The target is an anti-sigma-factor antagonist from Gammaproteobacteria.

Target sequence: MSDCIAINMPERFDFSTHSWFTKTYEEALTKTKTIILDFSRVSYVDSSALGMMVLLHRQLNKVSGHCTIRNANGTAKDILDMANFEKLFSYE

Starting nanobody, numbered sequentially rather than by an antibody scheme: QVQLVESGGGVVQPGRSLRLSCAASGFIFSIIFMGWYRQAPGKQRELVARINVLIEDPNYADSVKGRFTISRDNSKNTMYLQMNSLKPEDTAVYYCAAIVLLPGGRSEQYWGQGTQVTVSS

Predicted complex (target, then binder):
């Protein structure tokens, strides 16, 4: 069974989180190919956040890794669904 | 604000081809979908083709699959619709549309002015 690393996403997921998000998933990818993004706290997602998630997906493809979105709800879930992110990510 | 300008419409014989263009300008960084709709006289506007610009994934109406191709040129902020094997039932005003993600998680759809495509024998 693969070891996975969960990243707890902030309540507001927008460009202001760029440095933290990039640094965090890059460090996780040195240890695992399986990342979980926990959206339980997330209430705000914008187009910058969607772009950052696409960049993560590209990095995962390079290493044949996997990313699961966990606990997405409310408006954040609606935005991810609108962007058809189920084509890039698994959902829990 | 997003502005969309269509071009490339015209009158053609059945079986021929046309290529529509849609130039996007303004605050385009928040666009998540671009697409083509059409409206024939006396009918409701219908989706023809749409592309998710984030993941570059096209989707087509069943009536145009295999005949129409949607594409984008990111360097020119321009979307295209290649329409092959045109039929009289493809006659309509074709509208470019964009779906924009707004602050607060709302989405909004912007429309071009439309371009006429007429397929007649």

All structures and binding outcomes here are computed, not measured.

## Candidate 1: N52F+L54F+G105P

Problem: The starting nanobody is our template, the design to beat. In its CDR2, N52 hydrogen-bonds to the backbone of target A83 and L54 rests against target L50. In CDR3, G105 grazes target T75 and I79. Which way does N52F+L54F+G105P shift affinity?

Solution: Downward; predicted affinity drops sharply, and the template stays. No reliable binding arrangement emerges. Phenylalanine cannot form asparagine's side-chain hydrogen bond, which may contribute, but the three changes cannot be judged separately.

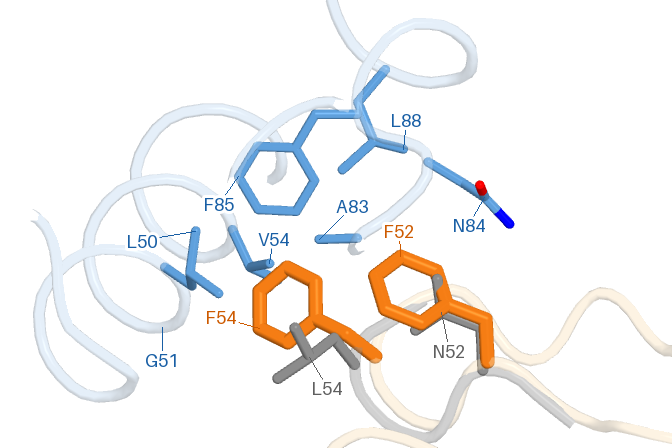
L54F and N52F, overlaid on the template's pose near target L50, A83 and F85, with old side chains gray, new ones orange and target residues blue. Only one of the repeated predictions is pictured each time, with dashes for its possible hydrogen bonds; the text counts only contacts that most of the models share.

## Candidate 2: I32V+I55L+L101Q

Problem: I32 in CDR1 touches target M82, I55 in CDR2 meets target K87 and L88, and L101 in CDR3 lies against target D46, S47 and I79. Where does I32V+I55L+L101Q land relative to the template?

Solution: Far below it in predicted binding, with no dependable placement on the target. Trimming, reshaping and adding polarity to these hydrophobic side chains may loosen all three loops at once.

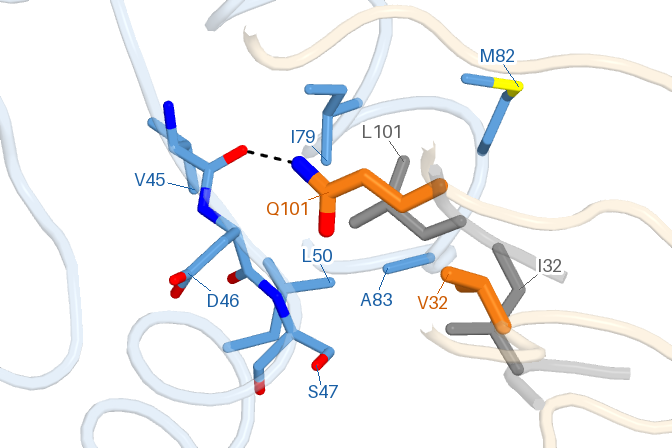
L101Q and I32V, with target D46, S47, I79 and M82.

## Candidate 3: F33I

Problem: The ring of F33, in CDR1, sits against target M82. Is F33I harmful or helpful?

Solution: Very harmful, the prediction suggests, and the complex becomes uncertain. Isoleucine is still hydrophobic, so shape probably matters: a flat aromatic ring offers methionine a broad surface that a short, branched chain cannot.

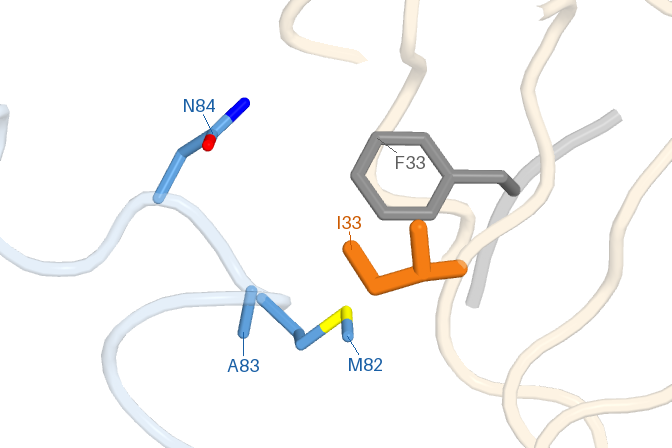
F33I beside target M82, A83 and N84.

## Candidate 4: L54M

Problem: L54 in CDR2 makes a hydrophobic contact with target L50. What is the impact of L54M on binding strength?

Solution: Predicted binding strength decreases, so the template stays. The new contacts cannot be read reliably. Methionine preserves the oily character, but its flexible, unbranched chain may fit less snugly and cost more to hold still.

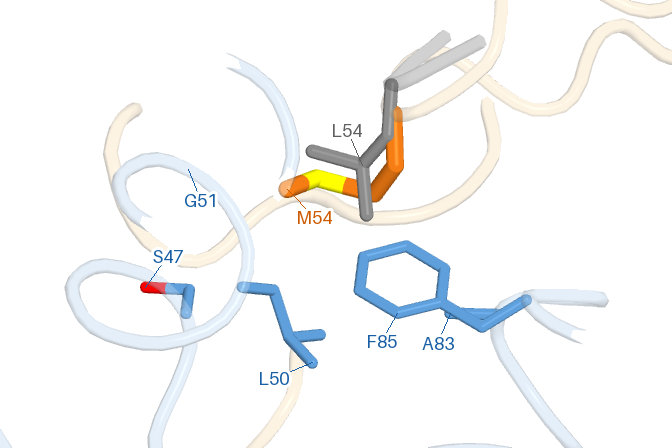
L54M near target L50, A83 and F85.

## Candidate 5: L54H+I55L+D57G

Problem: Along CDR2, L54 touches target L50, I55 touches target K87 and L88, and D57 forms a salt bridge with that same K87. Does L54H+I55L+D57G cost us any binding?

Solution: Yes, much of the predicted binding is lost, along with any clear pose. Glycine removes the salt bridge's negative charge and frees the backbone, while histidine brings polarity to a hydrophobic contact. Either could hurt, as could the altered branching at binder position 55.

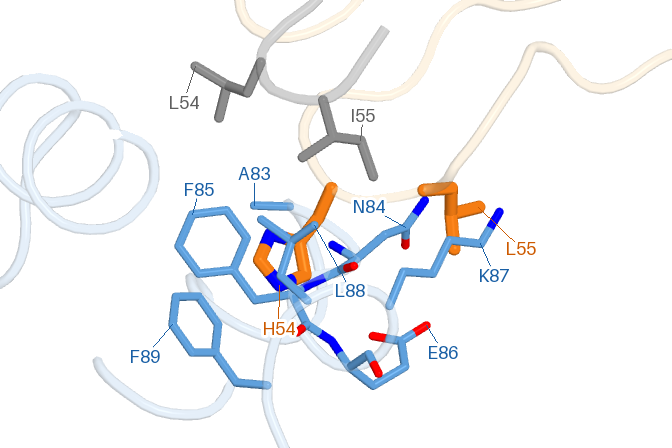
I55L and L54H, overlaid on the template's pose near target F85, K87 and L88.

## Candidate 6: I32V+L101G+G105Y

Problem: I32 in CDR1 contacts target M82. In CDR3, L101 leans on target D46, S47 and I79, while G105 skims target T75 and I79. In which direction does I32V+L101G+G105Y move affinity?

Solution: Downward, and by a long way in the prediction. The nanobody has no trustworthy position on the target. Deleting the side chain of L101 plausibly leaves a gap, though the smaller valine or bulky tyrosine may share the blame.

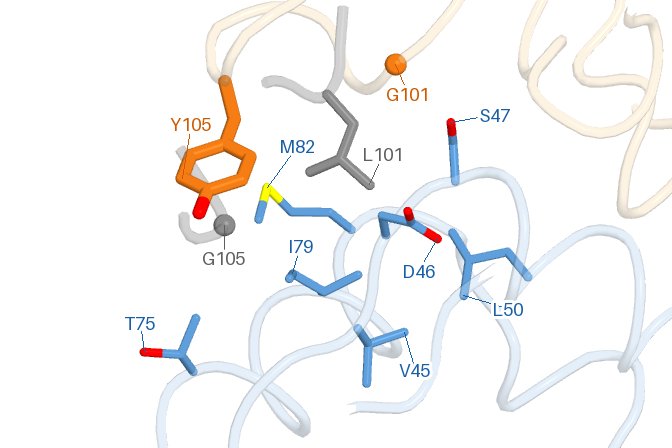
L101G and G105Y, with target D46, S47, T75 and I79.

## Candidate 7: N52H

Problem: N52 in CDR2 hydrogen-bonds to the backbone of target A83. Where does N52H stand against the template?

Solution: Far below it in computed binding, and the geometry is unresolved. Histidine can form hydrogen bonds too, but a backbone partner has little freedom to adjust. The larger ring probably cannot reproduce asparagine's distance and angle.

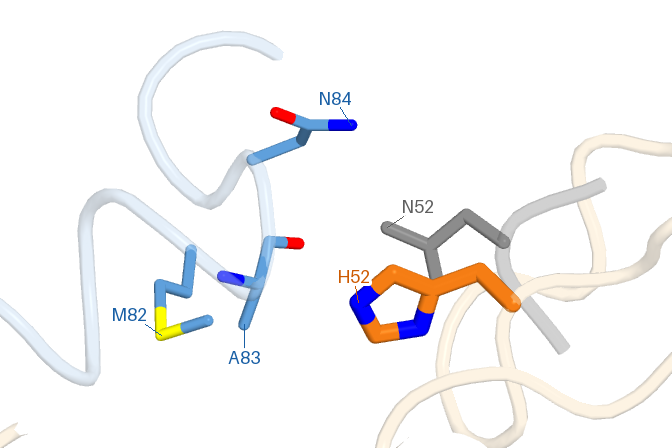
N52H beside target M82, A83 and N84.

## Candidate 8: I99L

Problem: I99 in CDR3 only brushes target M82. Does I99L help or harm?

Solution: It is predicted to help, and this candidate becomes the template. L99 now nestles against target M82. Elsewhere, binder I32 gains contact with target A83, while binder S107 loses its close contact with M82. Leucine is the same size as isoleucine but branches farther from the backbone, which likely puts its bulk within reach of the methionine.

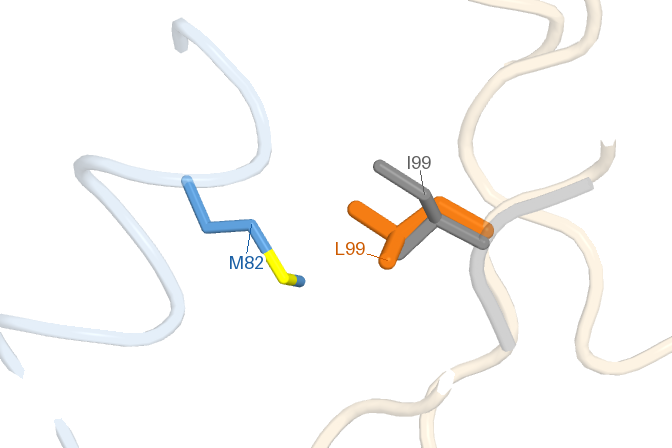
I99L next to target M82.

## Candidate 9: N52L

Problem: In the template, now carrying I99L, N52 of CDR2 still bonds to the backbone of target A83. What does N52L do to binding strength?

Solution: Modelled binding strength falls steeply, and no convincing complex appears. Leucine resembles asparagine in size and shape but lacks its polar amide, which points to the hydrogen bond as the important loss.

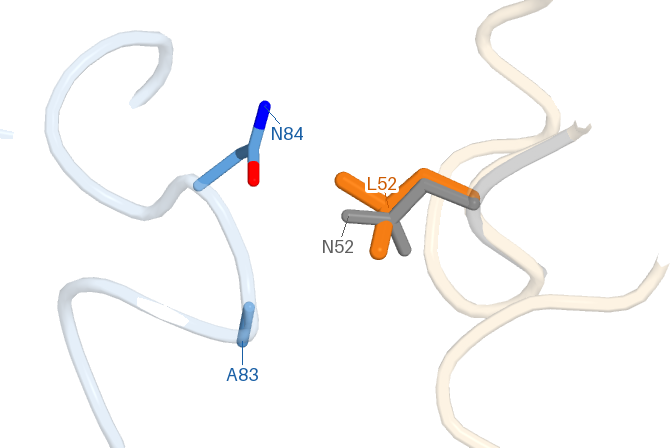
N52L, overlaid on the template's pose near target A83 and N84.

## Candidate 10: S30N+L101Y+G104W

Problem: S30 in CDR1 hydrogen-bonds to target S47. In CDR3, L101 contacts target D46, S47 and I79, and G104 just reaches target Y44. Is there a binding cost to S30N+L101Y+G104W?

Solution: Yes, a large predicted cost, with the pose left in doubt. Every replacement is bigger than the original, so crowding along this side of the target is plausible, although no single change can be blamed.

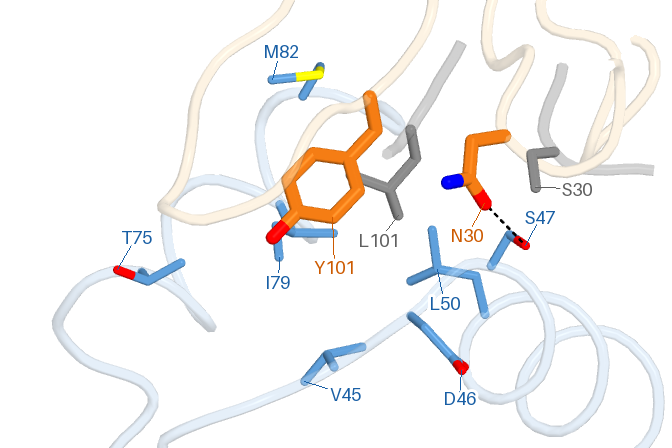
L101Y and S30N, with target D46, S47, L50 and I79.

## Candidate 11: S107E

Problem: S107 in CDR3 makes only glancing contact with target M82. Which way does S107E push affinity?

Solution: Downward; affinity is expected to drop greatly. The placement is too uncertain to show why. Glutamate may be costly because it brings a charge, which prefers water, up against a hydrophobic methionine.

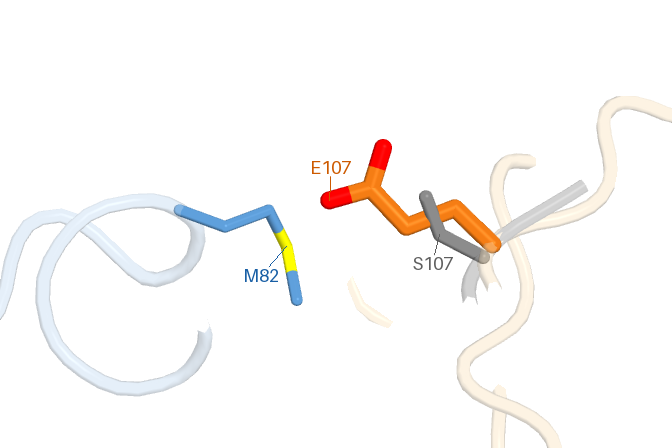
S107E next to target M82.

## Candidate 12: L101N

Problem: L101 in CDR3 spans target D46, S47 and I79. Does L101N land above, below or level with the template?

Solution: Far below in predicted binding, without a settled pose. Target D46 and S47 are polar, but that does not guarantee a polar partner will suit them. Leucine's nonpolar contact with target I79 may matter more.

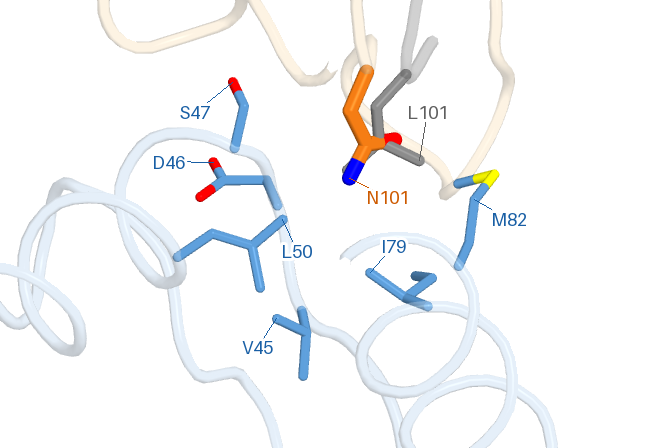
L101N among target D46, S47, L50 and I79.

## Candidate 13: N52Y

Problem: The small amide of N52 links CDR2 to the backbone of target A83. Is N52Y harmful or helpful?

Solution: Strongly harmful, by the prediction, and no new contacts can be trusted. Tyrosine's hydroxyl sits at the far end of a large ring, so it probably overshoots the partner that asparagine reaches.

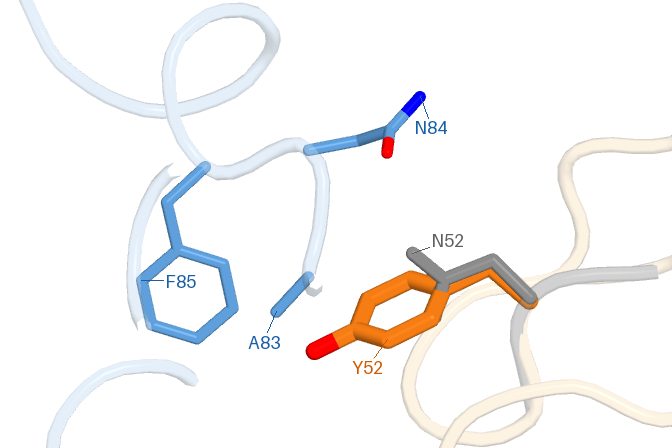
N52Y, overlaid on the template's pose near target A83, N84 and F85.

## Candidate 14: G105L

Problem: G105 in CDR3 lightly touches target Y44, T75 and I79. How does G105L affect binding strength?

Solution: Computed binding strength decreases greatly, and the binding mode becomes unclear. Nearby hydrophobic groups do not necessarily make a pocket. There may be no room for leucine, or the loop may need a bend that glycine adopts more easily.

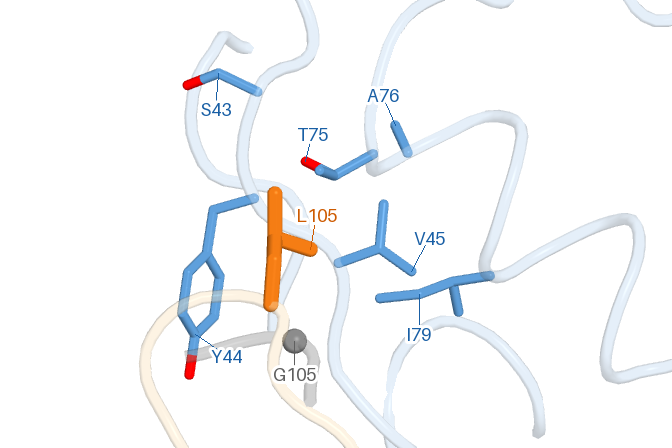
G105L near target Y44, T75 and I79.

## Candidate 15: L54D

Problem: In the current template, L54 of CDR2 rests on target L50 and F85. Does L54D cost us anything?

Solution: Yes, predicted binding suffers badly, and the nanobody cannot be placed with confidence. Aspartate would have to shed water to sit against two nonpolar side chains that offer its charge nothing, a likely reason for the loss.

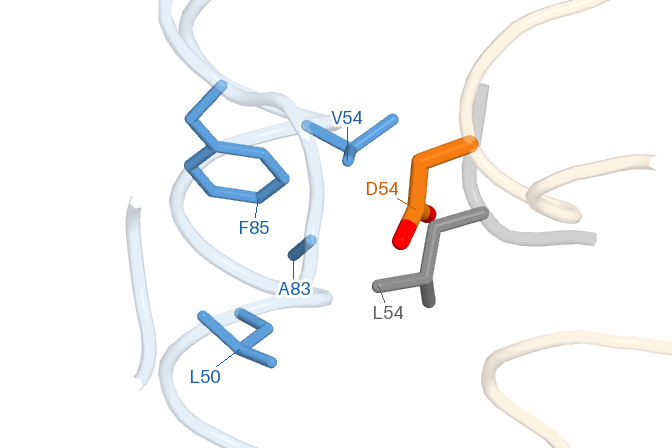
L54D, overlaid on the template's pose near target L50, V54, A83 and F85.

## Candidate 16: L54I+P58I+S107Y

Problem: In CDR2, L54 contacts target L50 and F85, while P58 has no consistent partner on the target. S107 in CDR3 grazes target M82. In which direction does L54I+P58I+S107Y shift affinity?

Solution: Upward; predicted affinity rises, and all three changes join I99L in the template. Y107 lies against target I79 and M82 and hydrogen-bonds to the I79 backbone. I54 keeps leucine's partners, and I58 still makes no lasting contact. Binder I55 gains target N84 and F85, while binder S30 and L101 both let go of target S47.

Tyrosine's pairing of a nonpolar ring with a polar tip is an appealing explanation, but CDR2 also adjusts its fit, so the credit belongs to the set.

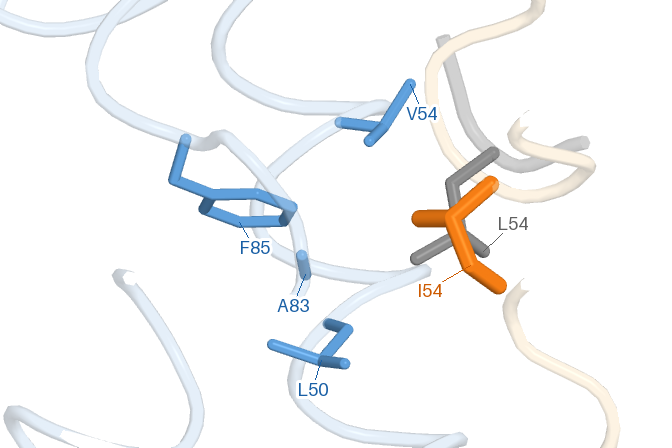
L54I with target L50, V54, A83 and F85.

## Candidate 17: I28T+L99I+Y107K

Problem: I28 in CDR1 has no regular target contact. In CDR3, L99 meets target M82, and Y107 covers target I79 and M82 while bonding to the I79 backbone. Where does I28T+L99I+Y107K land relative to the template?

Solution: Below it in predicted binding, so none of these changes is kept. K107 still touches target M82 but loses both interactions with I79, and neither I99 nor T28 engages the target steadily. Binder S30 regains its bond to target S47, L101 picks up target M82, and I32 trades target A83 for M82. The losses at binder positions 99 and 107 probably outweigh these adjustments.

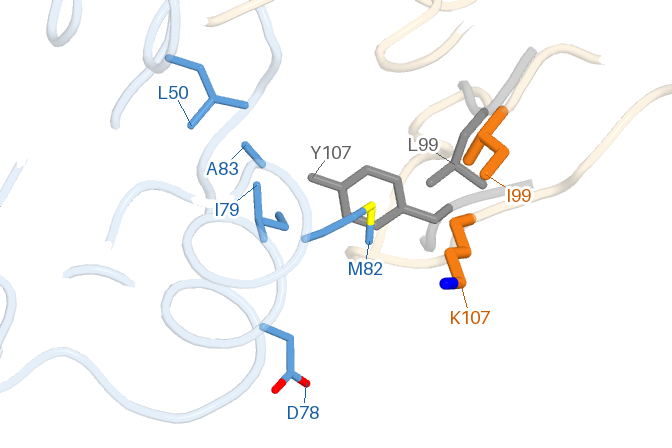
Y107K and L99I, with target D78, I79, M82 and A83.

## Candidate 18: F33Y

Problem: F33 in CDR1 now only skims target M82, A83 and N84. Is F33Y a help or a hindrance?

Solution: A help, according to the prediction, and F33Y enters the template. Y33 hydrogen-bonds to the backbone of target M82, although binder I55 loses contact with target N84. Tyrosine keeps the ring that F33I removes and adds a hydroxyl, apparently turning a loose contact into a specific one.

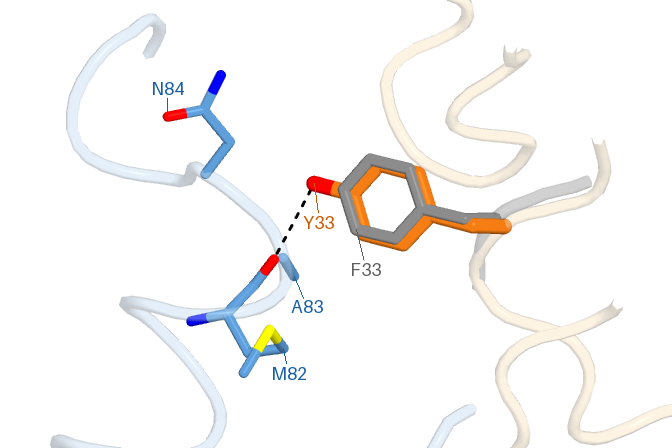
F33Y beside target M82, A83 and N84.

## Candidate 19: N52L alongside Y33

Problem: N52 in CDR2 bonds to the backbone of target A83, and binder Y33 now holds the neighboring target residue, M82. What is the impact of N52L on binding strength in this setting?

Solution: Predicted binding strength decreases sharply, no credible pose remains, and the template keeps N52. The added bonds from Y33 and Y107 do not seem to make asparagine's bond dispensable.

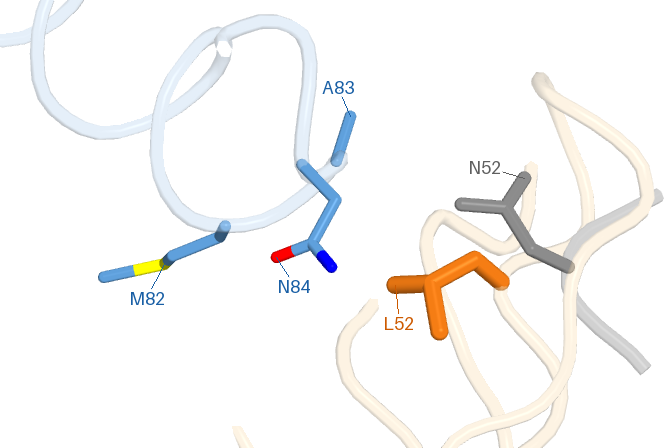
N52L with target M82, A83 and N84.

## What this target wants

The best design is candidate 18, carrying F33Y+L54I+P58I+I99L+S107Y. It is predicted to bind far better than the starting nanobody, with moderate confidence in the modelled interface.

Final sequence: QVQLVESGGGVVQPGRSLRLSCAASGFIFSIIYMGWYRQAPGKQRELVARINVIIEDINYADSVKGRFTISRDNSKNTMYLQMNSLKPEDTAVYYCAALVLLPGGRYEQYWGQGTQVTVSS

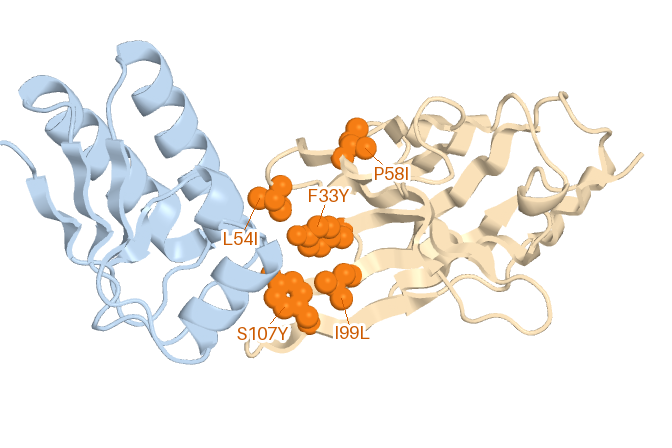
The final complex, with the target pale blue, the binder pale orange and side chains that differ from the start as orange spheres.

The predictions favor a binder that covers the hydrophobic surface of target L50, I79, M82 and F85 while hydrogen-bonding to the nearby backbone. Binder Y107, Y33 and N52 supply those bonds, to target I79, M82 and A83 respectively. Single changes support asparagine at 52 and tyrosine at 33, whereas tyrosine at 107 is tested only in combination.

Around these bonds, the predictions favor branched hydrophobic side chains on the binder: leucine at 99 against target M82, leucine at 101 against target D46 and I79, and leucine or isoleucine at 54 against target L50 and F85. Binder I32 meets target A83, and I55 meets target F85, K87 and L88. The acidic binder residues E56 and D57 form salt bridges with target R58 and K87 respectively, though no candidate isolates the contribution of these last four binder positions.

In the binder, the predictions argue against replacing N52, removing the ring at 33, putting negative charge at 54 or 107, making 101 polar, or adding bulk at G105. The two single changes that improve predicted binding are both subtle: a shifted branch and an added hydroxyl, each at a residue that already brushes target M82.